# Mutating a minibinder against a Chryseobacterium KTSC domain protein

The target is a KTSC domain-containing protein from an unclassified Chryseobacterium, possibly just one domain of it. Its site spans strands, helices and loops, combining aromatic side chains with polar and acidic ones.

Target sequence: MTYNLKNVKDLGNIKEVKFEIETYIDDVLSETNDETYLFYYNRSNQIEKIQHKGEKENILENLLPSAVESFKNFAGKLVNDTKINANKVS

Starting minibinder, 90 residues: MDVEELLEEFLRLLERAARNPGDADARRDAAQSAQYIAEVLKSEESFKKFIRRVLKRIRSAPGRKRRILYRILRIILFSIIIFFYNKRNQ

Folding the sequences together gives this model.
Amino acid sequence: MTYNLKNVKDLGNIKEVKFEIETYIDDVLSETNDETYLFYYNRSNQIEKIQHKGEKENILENLLPSAVESFKNFAGKLVNDTKINANKVS
Amino acid sequence: MDVEELLEEFLRLLERAARNPGDADARRDAAQSAQYIAEVLKSEESFKKFIRRVLKRIRSAPGRKRRILYRILRIILFSIIIFFYNKRNQ
Repeated sequence: MTYNLKNVKDLGNIKEVKFEIETYIDDVLSETNDETYLFYYNRSNQIEKIQHKGEKENILENLLPSAVESFKNFAGKLVNDTKINANKVS
Repeated sequence: MDVEELLEEFLRLLERAARNPGDADARRDAAQSAQYIAEVLKSEESFKKFIRRVLKRIRSAPGRKRRILYRILRIILFSIIIFFYNKRNQ
């Protein structure tokens, strides 16, 4: 699966992040799907919660410690770097 | 556990999450299994090969179940894609 960052919508303390996800089977593109994630930040611009849109669970609570740090780093880049809006995340 | 055992365990957890779409614990268990596999395999390429095997196993499922399994896989792999993205950009 290949994750292409398509859009980051700034809703104040929330960033709505849209990915286009390409599923390849035997090197042939089989499906393309859109998935949207909600990144919630506190007043210090530190990531507080991440949800898949339409789900209530906080993805950060589902992660092993090493993955939590990776997510925090990525979430921090979303605050500071608009070039991520066009980059592949794969 | 060897790679075959990891594959069968992961597929079982995906199946459980697919049967129980409102069960956040089932989704968390599948997500943590994928994260553990990513850590044990240590390389992004080995992990991608593992996921290609998962996708081939999902492809043979009935259409409705297949769509649900692909969706769950897209959601849980997000954290692992971010994990490898951060490692590449260290």

Binder helix 4 supplies most of the starting interface, meeting the target's Tyr3, Phe19, Tyr37, Phe39, Phe71 and Phe74. Helix 2 lies along target Asn62 to Ser66, and helix 3 reaches target Thr23 to Asp26. All structures and binding changes here are computed predictions, unconfirmed by measurement.

## 1. p.Tyr36Phe

The mutation p.Tyr36Phe is predicted to leave binding about the same. Binder Tyr36 only grazes target Leu64, and phenylalanine finds no lasting contact, so the hydroxyl seems dispensable. The starting design remains the running best.

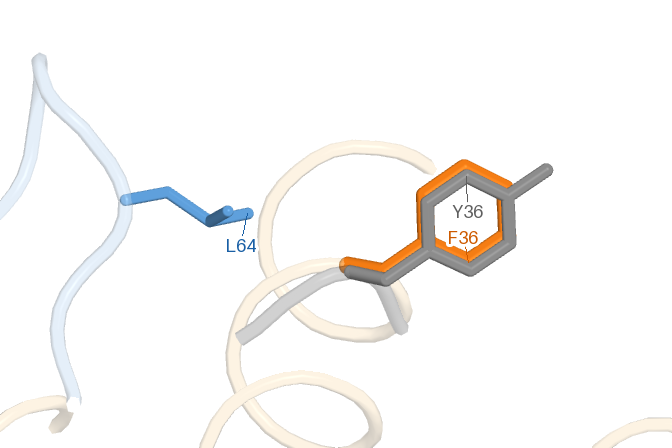
Binder p.Tyr36Phe beside target Leu64, with the old side chain gray, the new one orange and target residues blue. Each close-up shows one of several predicted models, with close polar atoms joined by dashes; a bond that most other predictions lack is treated as absent in the text.

## 2. p.Asn86Asp

With p.Asn86Asp, the design is predicted to bind more tightly and becomes the running best. On helix 4, asparagine hydrogen-bonds to the backbone of target Ser70, while aspartate bonds to target Ser70 and Asn73. The negative charge may suit nearby target Lys77, although no salt bridge appears.

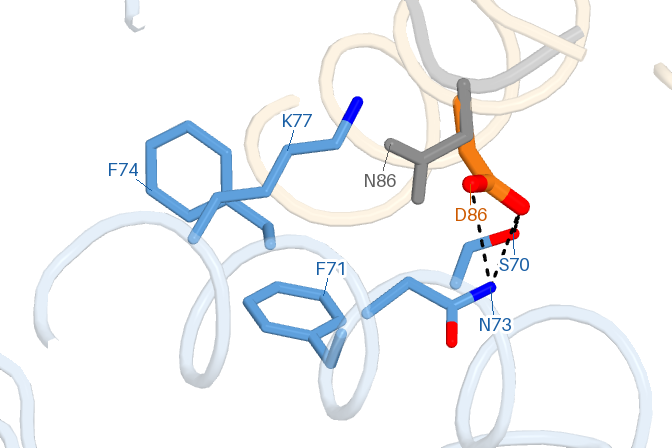
Binder p.Asn86Asp with target Ser70, Asn73 and Lys77.

## 3. p.Arg28Lys/p.Gln32Leu

The pair p.Arg28Lys/p.Gln32Leu is predicted to strengthen binding, and both helix 2 mutations carry forward. Lysine rests against target Asn62 as arginine does. Leucine gives up glutamine's hydrogen bond to that residue's backbone but stays against target Leu64. That nonpolar pairing may help, though neither mutation is tested alone.

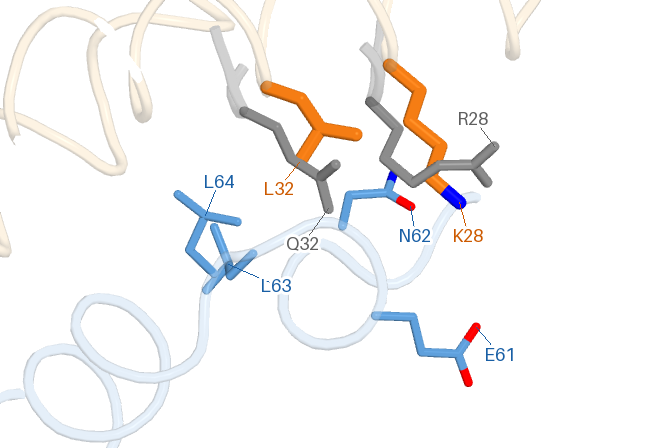
Binder p.Arg28Lys/p.Gln32Leu along target Glu61 to Leu64.

## 4. p.Ile81Arg

The predicted effect of p.Ile81Arg is negative, and it is dropped. Isoleucine on helix 4 touches target Tyr3, Val89 and Ser90, whereas arginine retains only Tyr3. A long, charged side chain probably fits this partly nonpolar spot poorly.

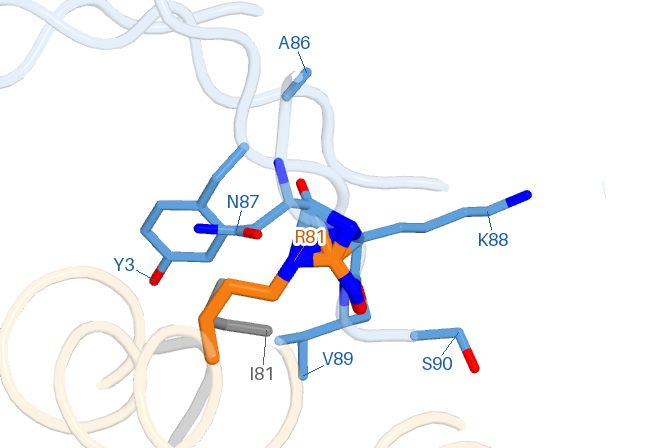
Binder p.Ile81Arg with target Tyr3, Val89 and Ser90.

## 5. p.Phe83Met

The design with p.Phe83Met scores level with the running best and is not kept. The ring on helix 4 lies against target Ser66 and Ser70, which methionine only brushes. Covering these small polar residues apparently contributes little.

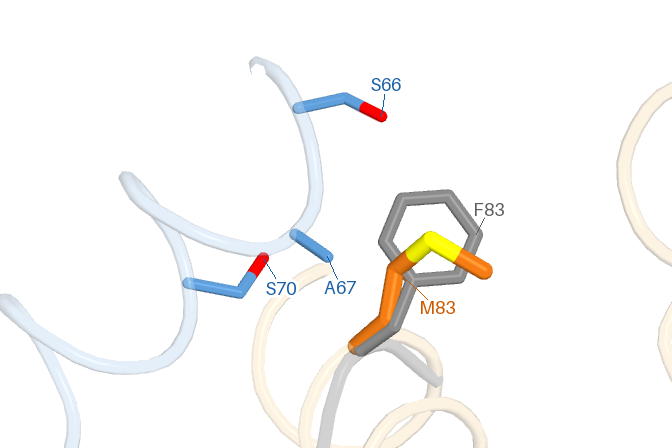
Binder p.Phe83Met near target Ser66, Ala67 and Ser70.

## 6. p.Phe78Arg

Introducing p.Phe78Arg is predicted to weaken binding greatly, so phenylalanine stays. Binder Phe78, on helix 4, nestles among target Tyr3, Phe19, Tyr37, Phe39 and Phe71. With arginine, the binder cannot be placed reliably. The likely cause is the cost of burying a charge in this aromatic pocket.

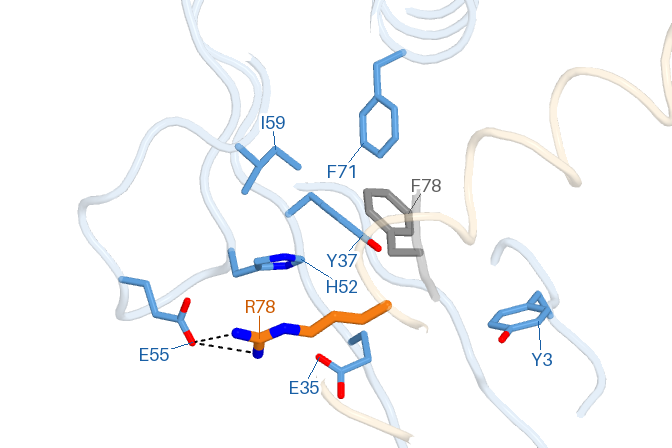
Binder p.Phe78Arg with target Tyr3, Tyr37 and Phe71.

## 7. p.Phe78Leu

At the same position, p.Phe78Leu makes little predicted difference and is not adopted. Leucine keeps the pocket contacts except target Phe39, while binder Arg71 loses its salt bridge to target Glu55. The pocket seems to need nonpolar bulk more than a ring.

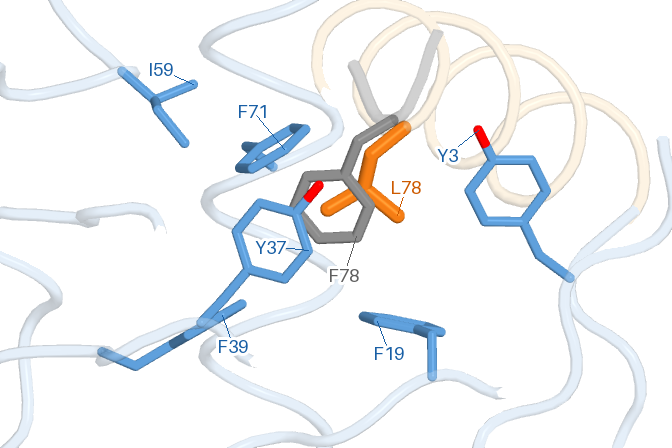
Binder p.Phe78Leu among target Tyr3, Phe19, Tyr37, Phe39 and Phe71.

## 8. p.Arg59Gln

The predicted effect of p.Arg59Gln is neutral, and the running best stands. Glutamine on helix 3 still touches target Ile25 but lacks arginine's salt bridge to target Asp26. Binder Lys56 now leans on that aspartate, perhaps compensating.

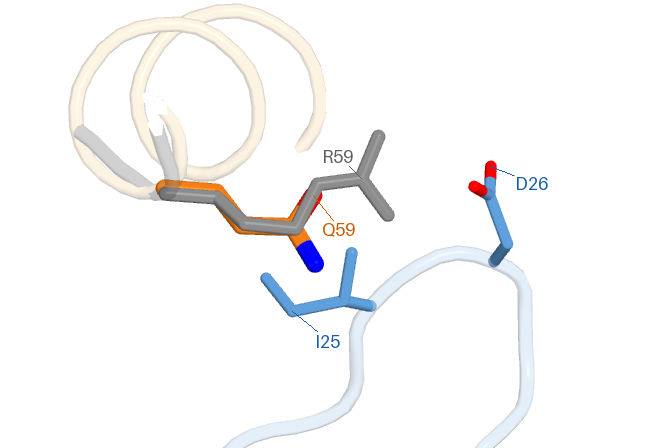
Binder p.Arg59Gln beside target Ile25 and Asp26.

## 9. p.Ile51Glu

The design carrying p.Ile51Glu scores above the running best and replaces it. Isoleucine on helix 3 has no persistent target contact, whereas glutamate meets target Met1 and hydrogen-bonds to its backbone, a plausible source of the gain. Elsewhere, binder Leu32 reaches target Leu63, and binder Tyr70 leaves target Glu31.

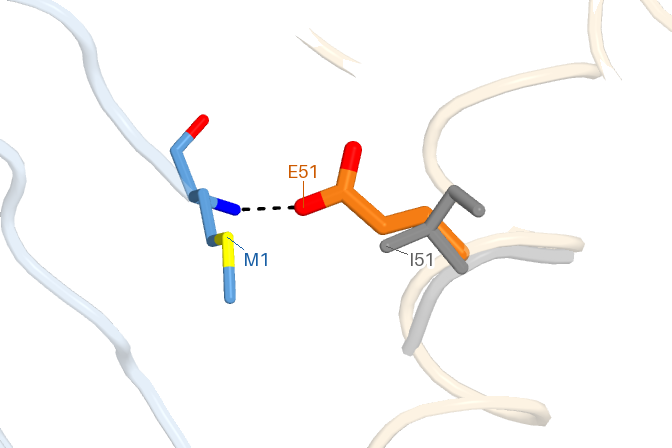
Binder p.Ile51Glu beside target Met1.

## 10. p.Ala31Ile

Predicted binding is essentially unchanged by p.Ala31Ile, so alanine stays. On helix 2 it skims target Asn62, and isoleucine adds only a glancing touch on target Leu63. The extra bulk apparently finds nothing to fill.

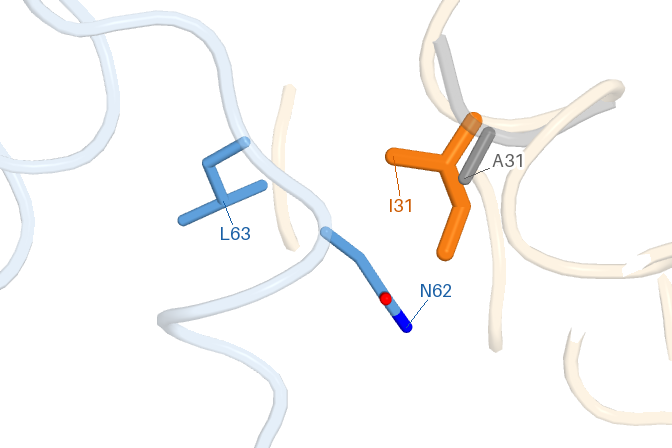
Binder p.Ala31Ile near target Asn62 and Leu63.

## 11. p.Tyr85Ser

With p.Tyr85Ser, the design is predicted to bind more weakly and is set aside. Tyrosine on helix 4 covers target Phe74, Ile84 and Val89, while serine scarcely reaches Val89, probably leaving this nonpolar patch exposed. Binder Arg88 also loses its hydrogen bond to the target Val89 backbone.

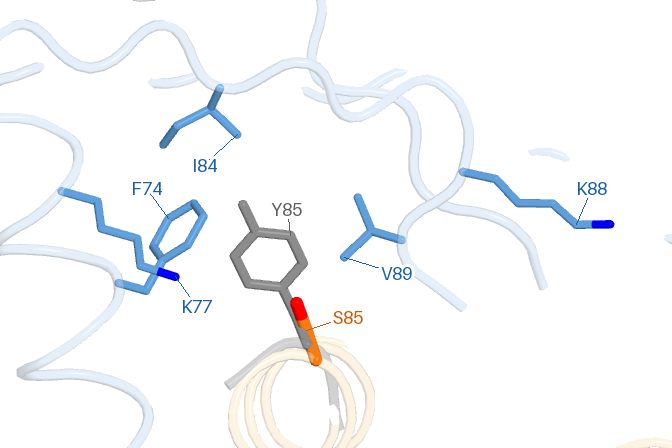
Binder p.Tyr85Ser with target Phe74, Ile84 and Val89.

## 12. p.Tyr85Glu

The p.Tyr85Glu design scores below the running best, so tyrosine remains. Glutamate holds none of the ring's contacts, and binder Arg88 again loses its bond to target Val89. Although longer than serine, a charged side chain seems no substitute for a broad ring.

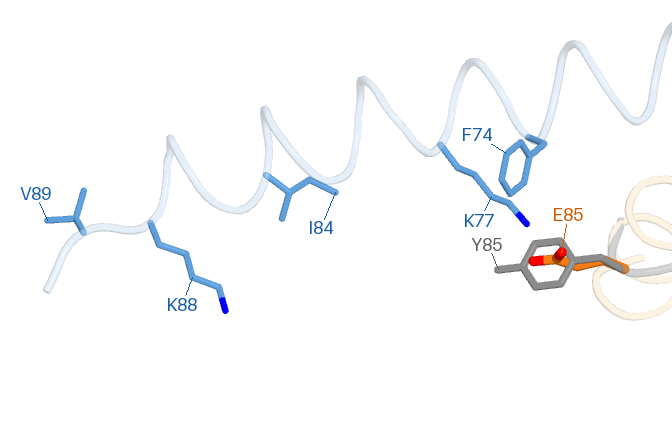
Binder p.Tyr85Glu with target Phe74, Lys77, Ile84 and Val89.

## 13. p.Phe78Met/p.Asp86Asn

Together, p.Phe78Met/p.Asp86Asn are predicted to weaken binding, and neither is kept. Methionine, like leucine, occupies the aromatic pocket without reaching target Phe39. Asparagine here keeps aspartate's hydrogen bonds to target Ser70 and Asn73, so contacts alone explain little. Removing the charge introduced in design 2 may be responsible, but methionine's share is unknown.

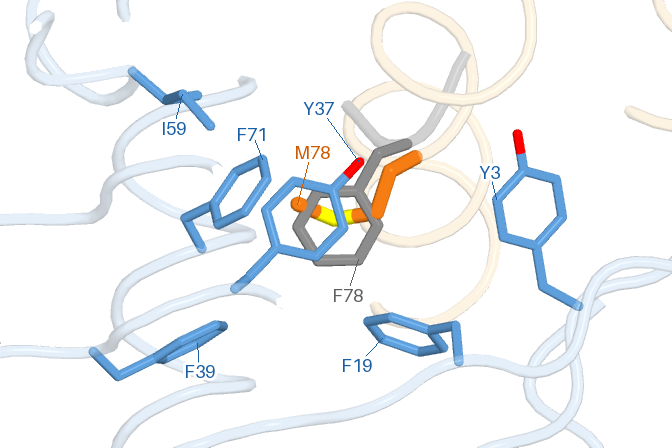
Binder p.Phe78Met among target Tyr3, Phe19, Tyr37, Phe39 and Phe71.

## 14. p.Gln35Glu

For p.Gln35Glu the predicted effect is negative, and glutamine stays. From helix 2 it hydrogen-bonds to the backbones of target Asn62 and Leu64. Glutamate keeps only the Leu64 bond, presumably because a carboxylate cannot donate a hydrogen to a backbone carbonyl as an amide can. Binder Leu32 also loses touch with target Leu63 and Leu64.

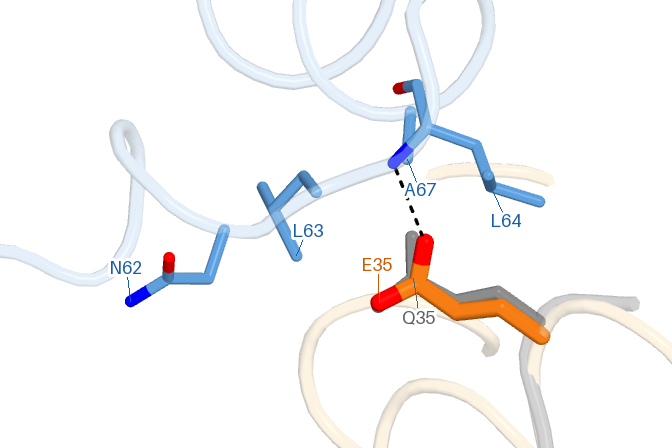
Binder p.Gln35Glu beside target Asn62, Leu63 and Leu64.

## 15. p.Ile75Val/p.Tyr85Glu

The combination p.Ile75Val/p.Tyr85Glu scores below the running best and is discarded. On helix 4, valine preserves isoleucine's contact with target His52, while glutamate again abandons the patch that tyrosine covers. Among other shifts, binder Arg27 loses its salt bridge to target Glu55. Design 12 suggests that glutamate alone could account for the decline.

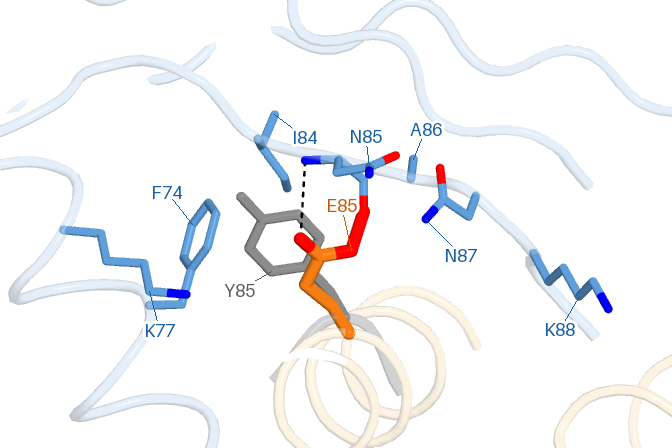
Binder p.Tyr85Glu near target Phe74, Lys77 and Ile84.

## 16. p.Leu55Asn/p.Phe78Tyr

With p.Leu55Asn/p.Phe78Tyr, the design is predicted to bind far more weakly, and both are dropped. On helix 3, asparagine trades leucine's contact with target Thr23 for a hydrogen bond to the target Tyr24 backbone. Tyrosine keeps phenylalanine's pocket contacts, while losses elsewhere include binder Arg74's salt bridge to target Glu31. Burying a hydroxyl may be costly, as may losing leucine, but the effects cannot be separated.

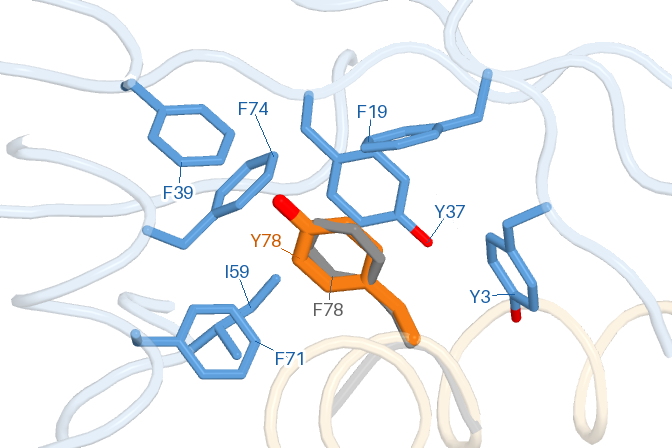
Binder p.Phe78Tyr among target Tyr3, Phe19, Tyr37, Phe39 and Phe71.

## 17. p.Arg74Lys

The p.Arg74Lys design scores about the same as the running best, which stands. Lysine on helix 4 keeps arginine's salt bridge to target Glu31 and hydrogen bond to target Asn33, but loses the bridge to target Glu35. Binder Leu77 gains contact with target Met1 and Tyr3. Either positive side chain seems adequate here.

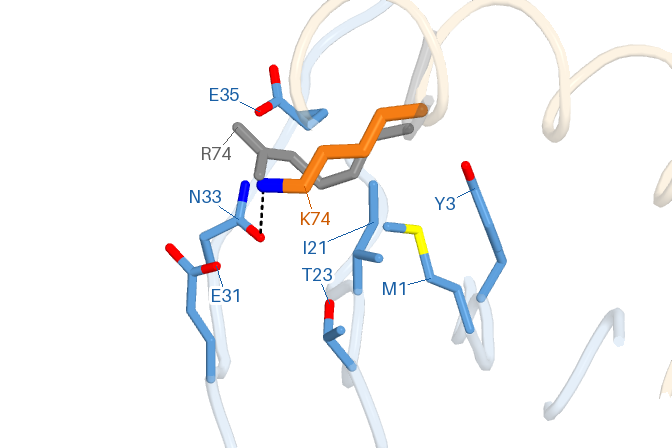
Binder p.Arg74Lys with target Glu31, Asn33 and Glu35.

## 18. p.Glu39Gln

No appreciable change is predicted for p.Glu39Gln, and it is not carried forward. Both side chains hydrogen-bond from helix 2 to target Ser66, suggesting that this contact needs no charge.

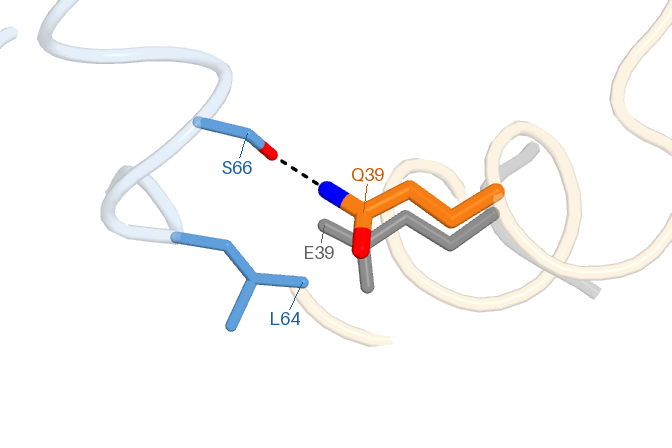
Binder p.Glu39Gln near target Leu64 and Ser66.

## 19. p.Ser79Ile

The mutation p.Ser79Ile is predicted to strengthen binding and is kept. Serine on helix 4 touches only target Phe71, whereas isoleucine also reaches target Ile59 and Leu63, probably filling nonpolar space beside the aromatic pocket. Binder Leu77 settles against target Met1 and Tyr3 too, though that also occurs in designs without a gain.

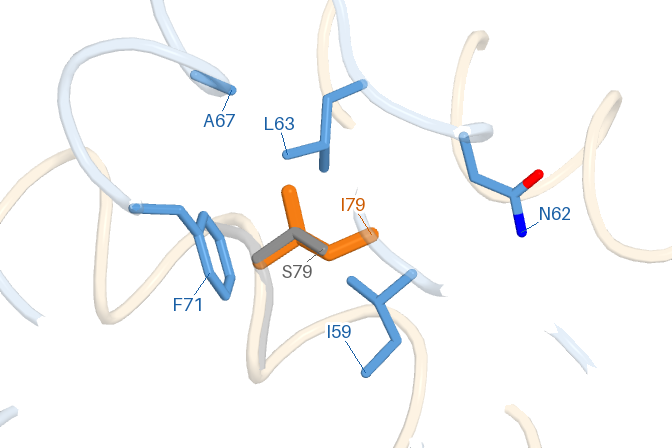
Binder p.Ser79Ile with target Ile59, Leu63 and Phe71.

## What this target wants from a binder

Design 19 is the overall best and is predicted to bind far more tightly than the start. It carries p.Arg28Lys/p.Gln32Leu/p.Ile51Glu/p.Ser79Ile/p.Asn86Asp.

Final sequence: MDVEELLEEFLRLLERAARNPGDADARKDAALSAQYIAEVLKSEESFKKFERRVLKRIRSAPGRKRRILYRILRIILFIIIIFFYDKRNQ

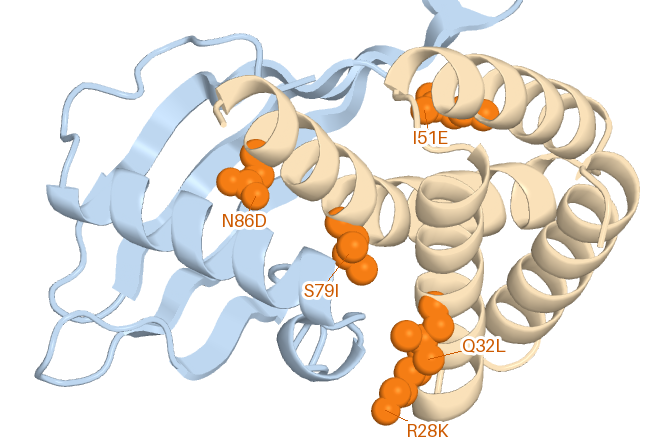
The final complex, with the target pale blue, the binder pale orange and side chains that differ from the start as orange spheres.

The predictions favor a hydrophobic face on binder helix 4: phenylalanine or leucine at 78 in the aromatic pocket, isoleucine at 79 and 81, and tyrosine at 85 over target Phe74 and Val89.

Around that core, they favor particular polar groups on the binder: Gln35 and Glu51 for the target backbone, and Asp86 by target Ser70 and Asn73. Binder Lys28 and Leu32 are supported only as a pair. Arginine or lysine serves at binder position 74, and positions 31, 36, 39, 59 and 83 tolerate the substitutions tried.

The predictions argue against arginine at binder position 78 or 81, serine or glutamate at 85, glutamate at 35, and Asn55 combined with Tyr78. Overall, they favor keeping the central face hydrophobic and placing charge where the target offers a polar partner.